Nanobody variants against a toxin-antitoxin translational repressor

Target, the cytotoxic translational repressor of a Eubacteriales toxin-antitoxin stability system: MRFVTTEKFERSFNRLSNQHALAVEKAIRMLTENTKHPSLRVKRVKGTKDIWEASATRSLRITFRFLAPDLIQLRNVGTHEQVFRPPY

Starting nanobody (VHH): EVQLVESGGGLVQPGGSLTLSCAASGSTSGIRLMAWYRQAPGKKRELVAGIRTNGRTLYMDSVKGRFTISRDNAKNSVYLQMNSLRAEDTAVYYCAAHNDVLASAPPDYWGQGTLVTVSS

Structure prediction before any mutation:
């Protein structure tokens, strides 16, 4: 699994603490290895047809979409309130 | 295209210090993250430290507190100050540049590497 990022993801990622950024990097590595990994808790975001979420920590979420079977677009990262609003 | 030129490797005794330098040239405007990787014989190449264009740094746990990454934007250069060196720090150190903010993305450019040997 390959990935690309959006400008929004880059800005949100750059605001994270070092500890949270490391957790997000670990989650992304796990996500590219296996999107069904239980600890990621991958699920579709309610009210969208193609936006998904993964958990980097208990409170920190990554939103993404599939651009192709082997390519994901990382869209945003942050707390639930920060990421679960349009355009996700 | 980007060229990365490392310098500063060498032989040092345990407890000693070295400073590695990496100068970037070429089409550098797309670079989001500069990093140092290392590879010891028989081991996987591993991320040691990185610095993003916003100045935020990251370190692998075993070097935290001993190594410091810094950059000079005017010279398009990054530095790795390595203090309190140990035998397990012996490796070829590679400068790398990423077009992505994520260290999990593969580097887009690599330097040729500089050898650091920590031995009595």
């Amino acid at each position: 699994m390959r990935f690309v990022t959006t400008e929004k993801f880059e800005r949100s990622f750059n605001r994270l603490s070092n500890q949270h950024a490391l957790a997000v990097e670990k989650a992304i590595r796990m996500l590219t290895e296996n999107t069904k990994h239980p600890s990621l808790r991958v699920k579709r975001v309610k009210g969208t047809k193609d936006i998904w979420e993964a958990s980097a920590t208990r409170s920190l979420r990554i939103t993404f979409r599939f651009l192709a079977p082997d390519l994901i677009q990382l869209r945003n990262v942050g707390t639930h309130e920060q990421v679960f609003r349009p355009p996700y | 295209e980007v060229q990365l030129v490392e310098s500063g490797g060498g032989l040092v005794q345990p407890g000693g210090s070295l400073t590695l330098s990496c100068a970037a040239s070429g089409s550098t405007s797309g670079i989001r993250l500069m990093a140092w990787y290392r590879q010891a014989p028989g081991k996987k190449r591993e991320l040691v430290a990185g610095i993003r264009t916003n100045g935020r740094t990251l370190y692998m746990d075993s070097v935290k507190g001993r190594f410091t990454i810094s950059r000079d934007n005017a010279k398009n250069s990054v530095y790795l100050q390595m203090n309190s060196l140990r035998a397990e720090d012996t490796a070829v150190y590679y400068c790398a540049a990423h077009n992505d903010v994520l260290a999990s993305a593969p580097p887009d450019y690599w330097g040729q590497g500089t050898l650091v040997t920590v031995s009595s």

The target site combined a hydrophobic patch (F9, F13 and I28 on helices, F3 and L74 on strands) with the acidic E10 and E25 and a stretch running from N14 through a short loop to L22. Numbering is sequential along each chain, with no antibody scheme. All structures and binding changes came from a prediction model's assessment of each interface, and none was measured. Each variant was built on, and compared with, the best design so far, called the current lead.

1. The first binder swaps were R56->E in CDR2 and A103->R in CDR3. R56 had hydrogen-bonded to the target backbone at F13, N14 and L16, and the A103 backbone to target E25. Computed binding went down sharply, and the starting design remained the lead. No reliable pose emerged. Glutamate cannot donate arginine's hydrogen bonds, though the bulk added at 103 may also have mattered.

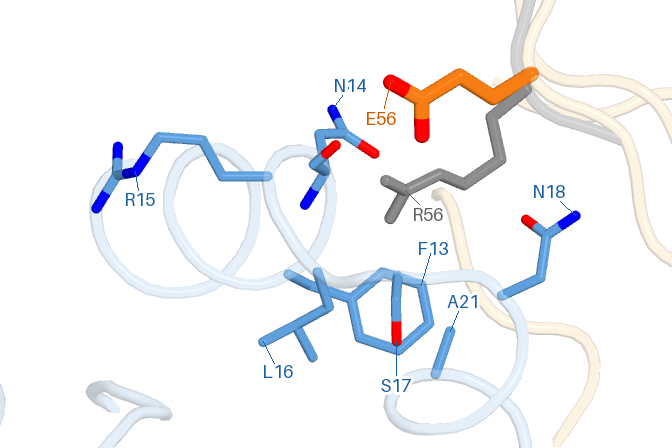
R56->E laid onto the earlier pose near target F13, N14 and L16, with the old side chain gray, the new one orange and target residues blue. Dashes in these pictures mark polar contacts in a single prediction; the discussion ignores those that don't recur across predictions.

2. R52->Y in CDR2 came with S104->A in CDR3. R52 had rested on target F13 and formed a salt bridge with E25, while S104 had touched target F3 and hydrogen-bonded to E25. This variant was predicted to bind more tightly and became the current lead. Y52 kept the F13 contact and hydrogen-bonded to E25. A104 kept F3 and its backbone bond to E25 while reaching target I28, and binder L58 met target L22. Extra nonpolar packing plausibly outweighed the lost polar contacts, but neither swap was tested alone.

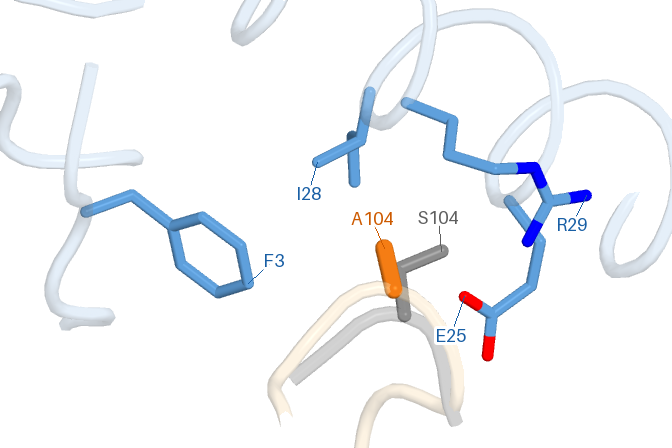
S104->A beside target F3, E25, I28 and R29.

3. R56->T was paired with L102->V in CDR3. R56 had bonded to the backbone of target F13 and L16, and L102 had nestled among target F3, F9, F13, E25 and I28. The pair underperformed badly in silico. The model could not place the binder with confidence, perhaps because both shorter side chains fell short of their partners.

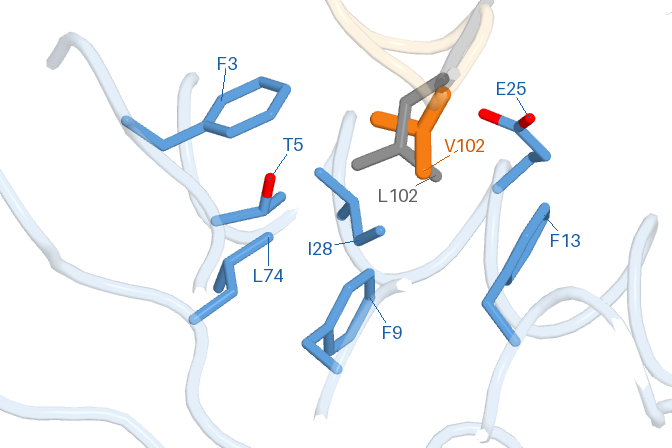
L102->V among target F3, F9, F13, E25 and I28.

4. R32->N in CDR1 accompanied Y52->R. R32 had formed a salt bridge with target E10, and Y52 had contacted target F13 and E25. The swaps were expected to reduce affinity greatly. The pose became uncertain. Since the starting design had accommodated R52, losing the charge at 32 seemed the likelier cause.

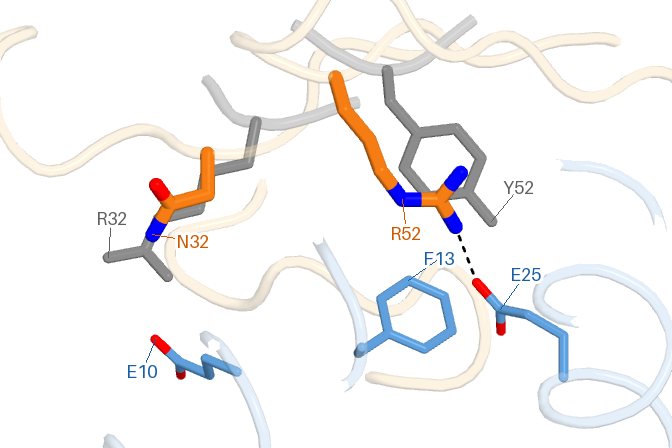
Y52->R and R32->N with target E10, F13 and E25.

5. Next came L58->Y in CDR2 and V101->T in CDR3. L58 had leaned on target L22, and V101 on target E10 and F13. Predicted binding was much weaker. Y58 still met L22, but T101 only grazed target F3, and binder Y52 lost its packing against F13. A hydroxyl in place of a valine methyl may have suited that aromatic surface poorly, although Y58 could have contributed.

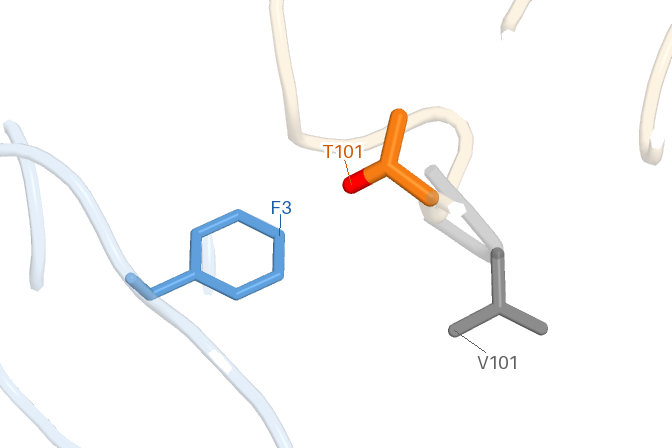
V101->T near target F3, with the old binder laid onto the new pose.

6. L102->I alone changed the leucine lying against target F3, F9, F13, E25 and I28. Computed binding went down. I102 retained those partners except F3, which binder A104 and A105 also lost. The two side chains are equal in size, so branching closer to the backbone probably changed how the loop sat against F3.

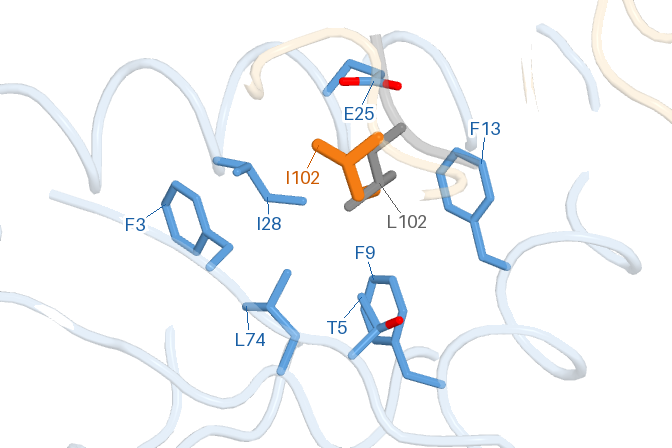
L102->I among target F3, F9, F13, E25 and I28.

7. L102->R replaced the same leucine in the target's hydrophobic patch. It was predicted to impair binding severely. No dependable complex was found, consistent with the cost of burying a long, charged side chain among phenylalanines.

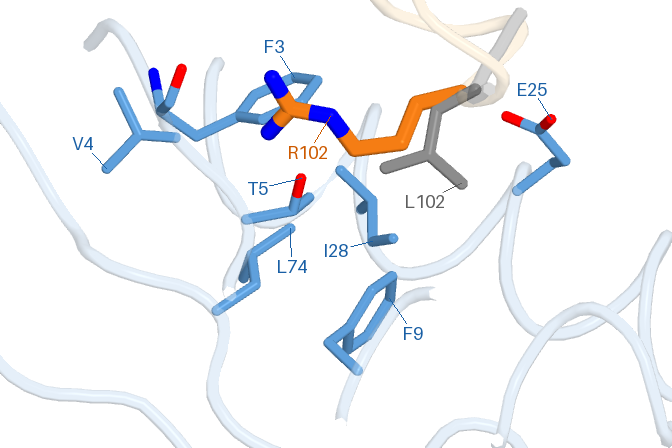
L102->R laid onto the earlier pose near target F3, F9, E25 and I28.

8. R56->Y exchanged the arginine that had bonded to the backbone of target F13 and L16 and lain against N18 and A21. The variant underperformed by a wide margin in silico. Its placement was unresolved. A rigid ring with a single hydroxyl presumably could not reproduce the way arginine donates hydrogen bonds to neighbouring backbone carbonyls.

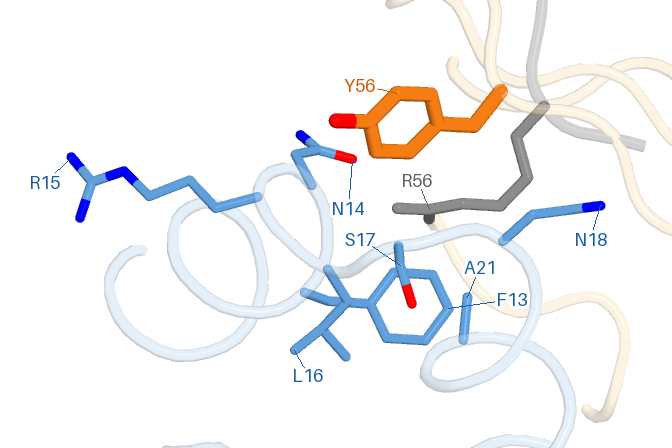
R56->Y beside target F13, L16, N18 and A21.

9. R32->L changed the binder's salt-bridge partner for target E10. Computed binding fell steeply. The model settled on no clear pose. As a lone swap, this suggested that the charge pair mattered and that a nonpolar side chain could not stand in for it.

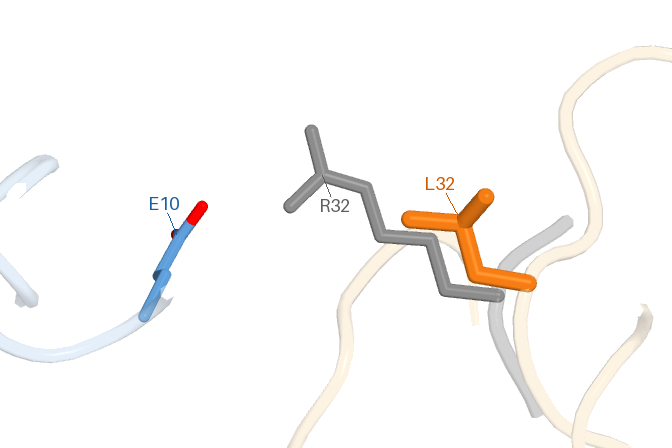
R32->L opposite target E10.

10. Y59->P in CDR2 was combined with D100->N in CDR3. The old residues had only brushed target L22 and F3, respectively. The combination was expected to enhance affinity, and both swaps entered the current lead. P59 made no lasting target contact, N100 lightly touched target F3 and T5, and binder R56 lost its bond to the target F13 backbone. These contacts did not explain the gain.

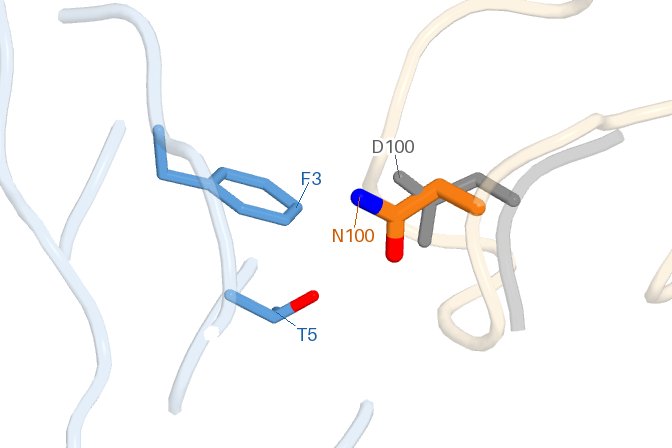
D100->N near target F3 and T5.

11. V101->Y and A105->S both altered CDR3, where V101 had sat against target E10 and F13, and A105 against target F3. The variant was predicted to bind far more weakly. It gave no trustworthy pose. Tyrosine may have been too large for the space, or serine too polar beside F3.

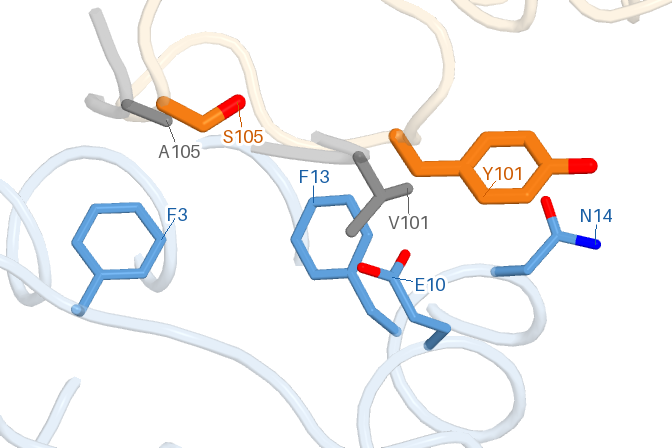
V101->Y and A105->S with target F3, E10, F13 and N14.

12. Y52->G came with L102->Y. Y52 had engaged target F13 and E25, and L102 had occupied the hydrophobic patch. Computed binding dropped a long way. G52 had no stable target contact. Y102 touched target F9, F13, I28 and L74 but not F3, which binder A104 and A105 also lost, although R56 gained contacts with target F13 and N14. Removing one ring and crowding the patch with another could each have hurt.

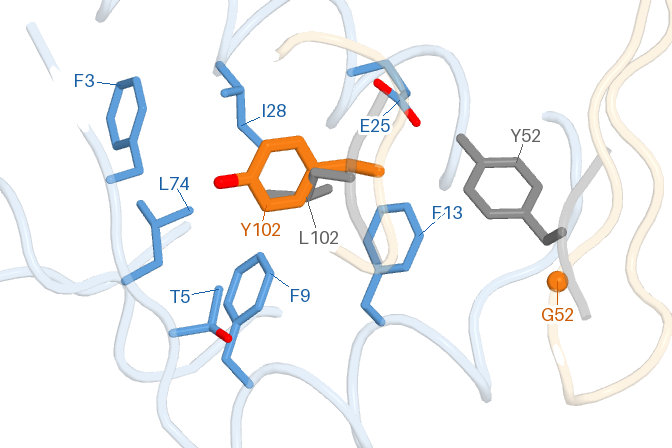
L102->Y and Y52->G with target F3, F9, F13, E25, I28 and L74.

13. Y52->W replaced the tyrosine that had lain on target F13 and hydrogen-bonded to E25. It outperformed the current lead in silico and took its place. W52 itself only skimmed target F13, N14 and E25. Elsewhere, binder R32 gained packing against target E10 and binder N54 against target N14, while R56 recovered its bond to the F13 backbone and stopped packing against target N18 and A21. The larger ring may have helped indirectly, by adjusting how its neighbours were seated.

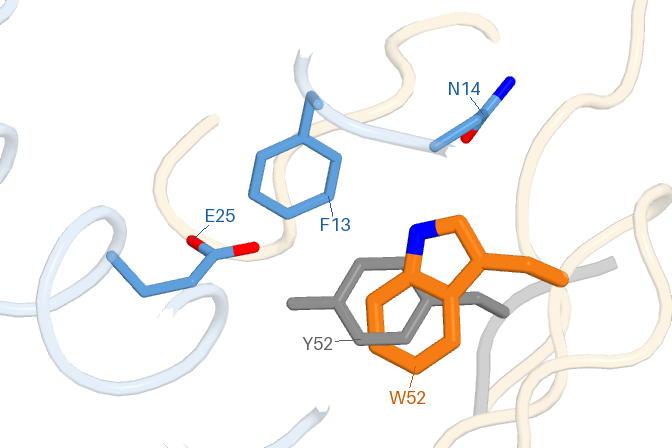
Y52->W beside target F13, N14 and E25.

14. V101->S changed the valine resting on target E10 and F13. This was expected to reduce affinity substantially. S101 still touched F13 and now hydrogen-bonded to E10, but binder R32 moved its salt bridge from target E10 to E7. Binder T57 lost a backbone bond to target N18, and framework M60 lost contact with target L22. The new hydrogen bonds apparently did not repay the smaller nonpolar surface and the displaced salt bridge.

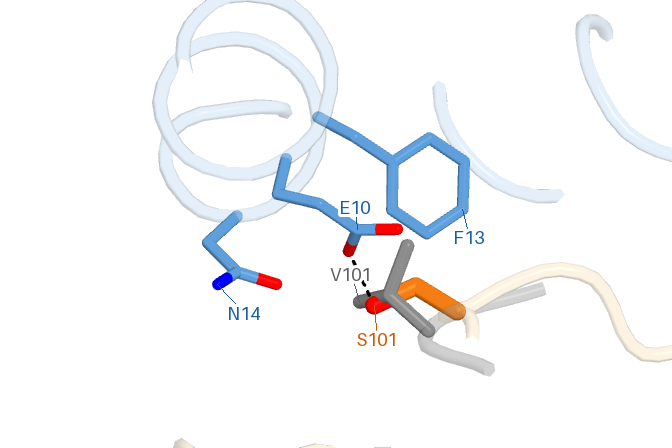
V101->S beside target E10, F13 and N14.

15. W52->Y was paired with A103->N. W52 had lightly contacted target F13, N14 and E25, and the A103 backbone had bonded to E25. The pair was predicted to impair binding heavily. Y52 lay against F13 and N103 kept the backbone bond, but binder R32 and M60 lost their packing against target E10 and L22, respectively. Giving up tryptophan probably explained part of the drop, and the larger, polar residue at 103 may have added to it.

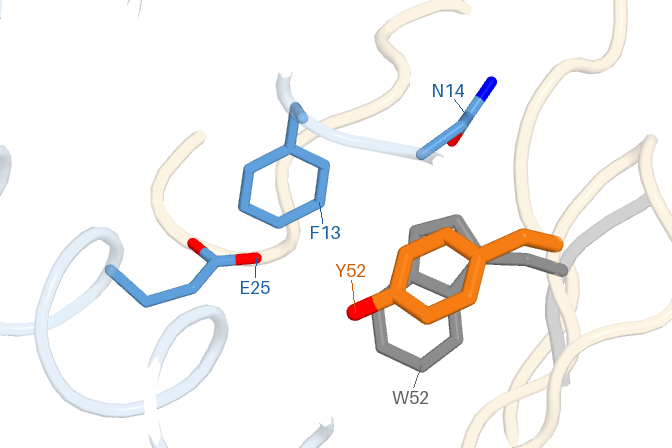
W52->Y beside target F13, N14 and E25.

16. N54->V and R56->E both altered CDR2. N54 had touched target N14 and bonded to its backbone, while R56 had bonded to target N18 and the backbone of F13 and L16. Computed binding went down drastically. No convincing arrangement emerged, plausibly because neither new side chain could donate hydrogen bonds to that stretch.

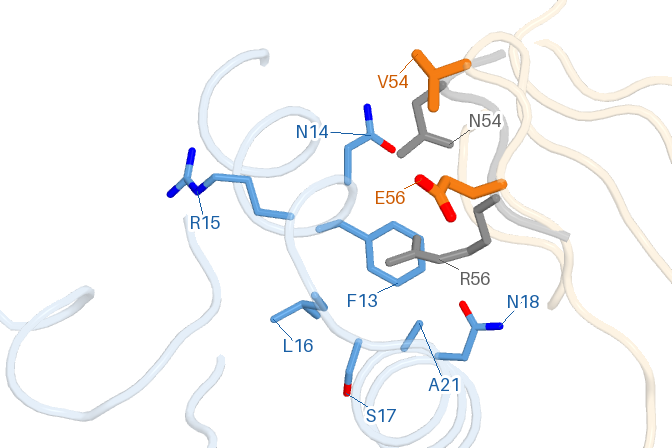
R56->E and N54->V laid onto the earlier pose near target F13, N14, L16 and N18.

17. R56->D accompanied L102->H. R56 had hydrogen-bonded to target F13, L16 and N18, and L102 had filled the patch around target F9 and I28. The variant was predicted to bind much more weakly. Its position on the target was unclear. A short acid facing carbonyls and a polar ring in a hydrophobic site were both likely mismatches.

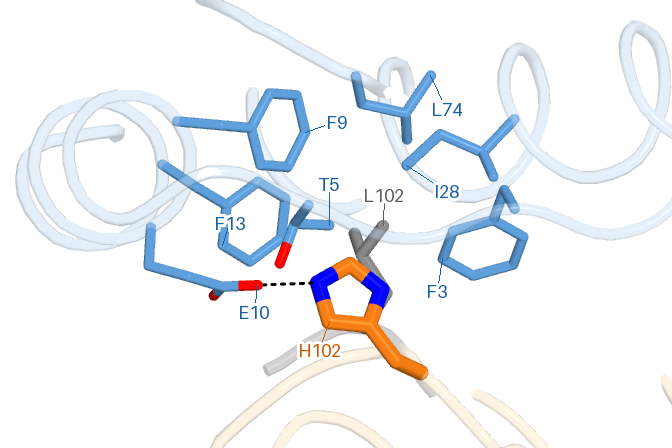
L102->H among target F3, F9, F13 and I28.

The best design was variant 13, which carried R52->W, Y59->P, D100->N and S104->A relative to the start and was predicted to bind far more tightly than it.

Final sequence: EVQLVESGGGLVQPGGSLTLSCAASGSTSGIRLMAWYRQAPGKKRELVAGIWTNGRTLPMDSVKGRFTISRDNAKNSVYLQMNSLRAEDTAVYYCAAHNNVLAAAPPDYWGQGTLVTVSS

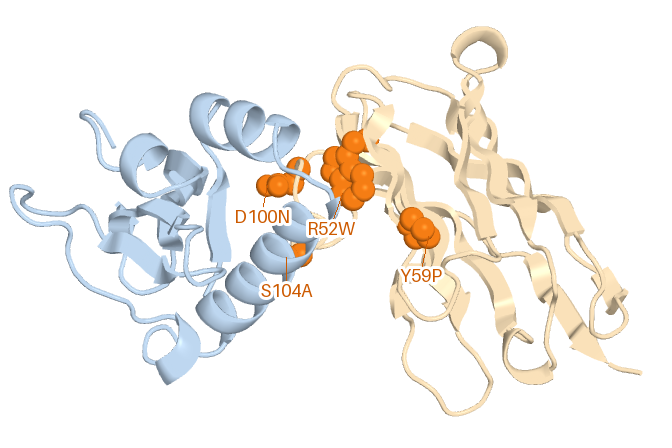
The whole final complex, with the target pale blue, the binder pale orange and side chains differing from the start as orange spheres.

Overall, the predictions favored a compact, nonpolar CDR3 tip against this target's hydrophobic patch. Binder L102 sat at its centre, with V101 against target E10 and F13, A104 and A105 against target F3, and the backbone of A103 and A104 bonded to target E25. Around that core they favored a positive R32 for target E10, and hydrogen-bond donors N54 and R56 for the target backbone at F13, N14 and L16. Tryptophan was preferred to tyrosine at binder position 52 despite little direct contact, while binder T57, L58 and M60 covered target N18 and L22.

The single swaps argued against changing the branching or adding charge at 102, putting a small polar residue at 101, or trading the arginines at 32 and 56 for nonpolar or aromatic side chains. Acids at 56 and larger residues at 101, 102 or 103 also fared poorly in the predictions, though those appeared mostly in paired swaps, where the cause was less certain.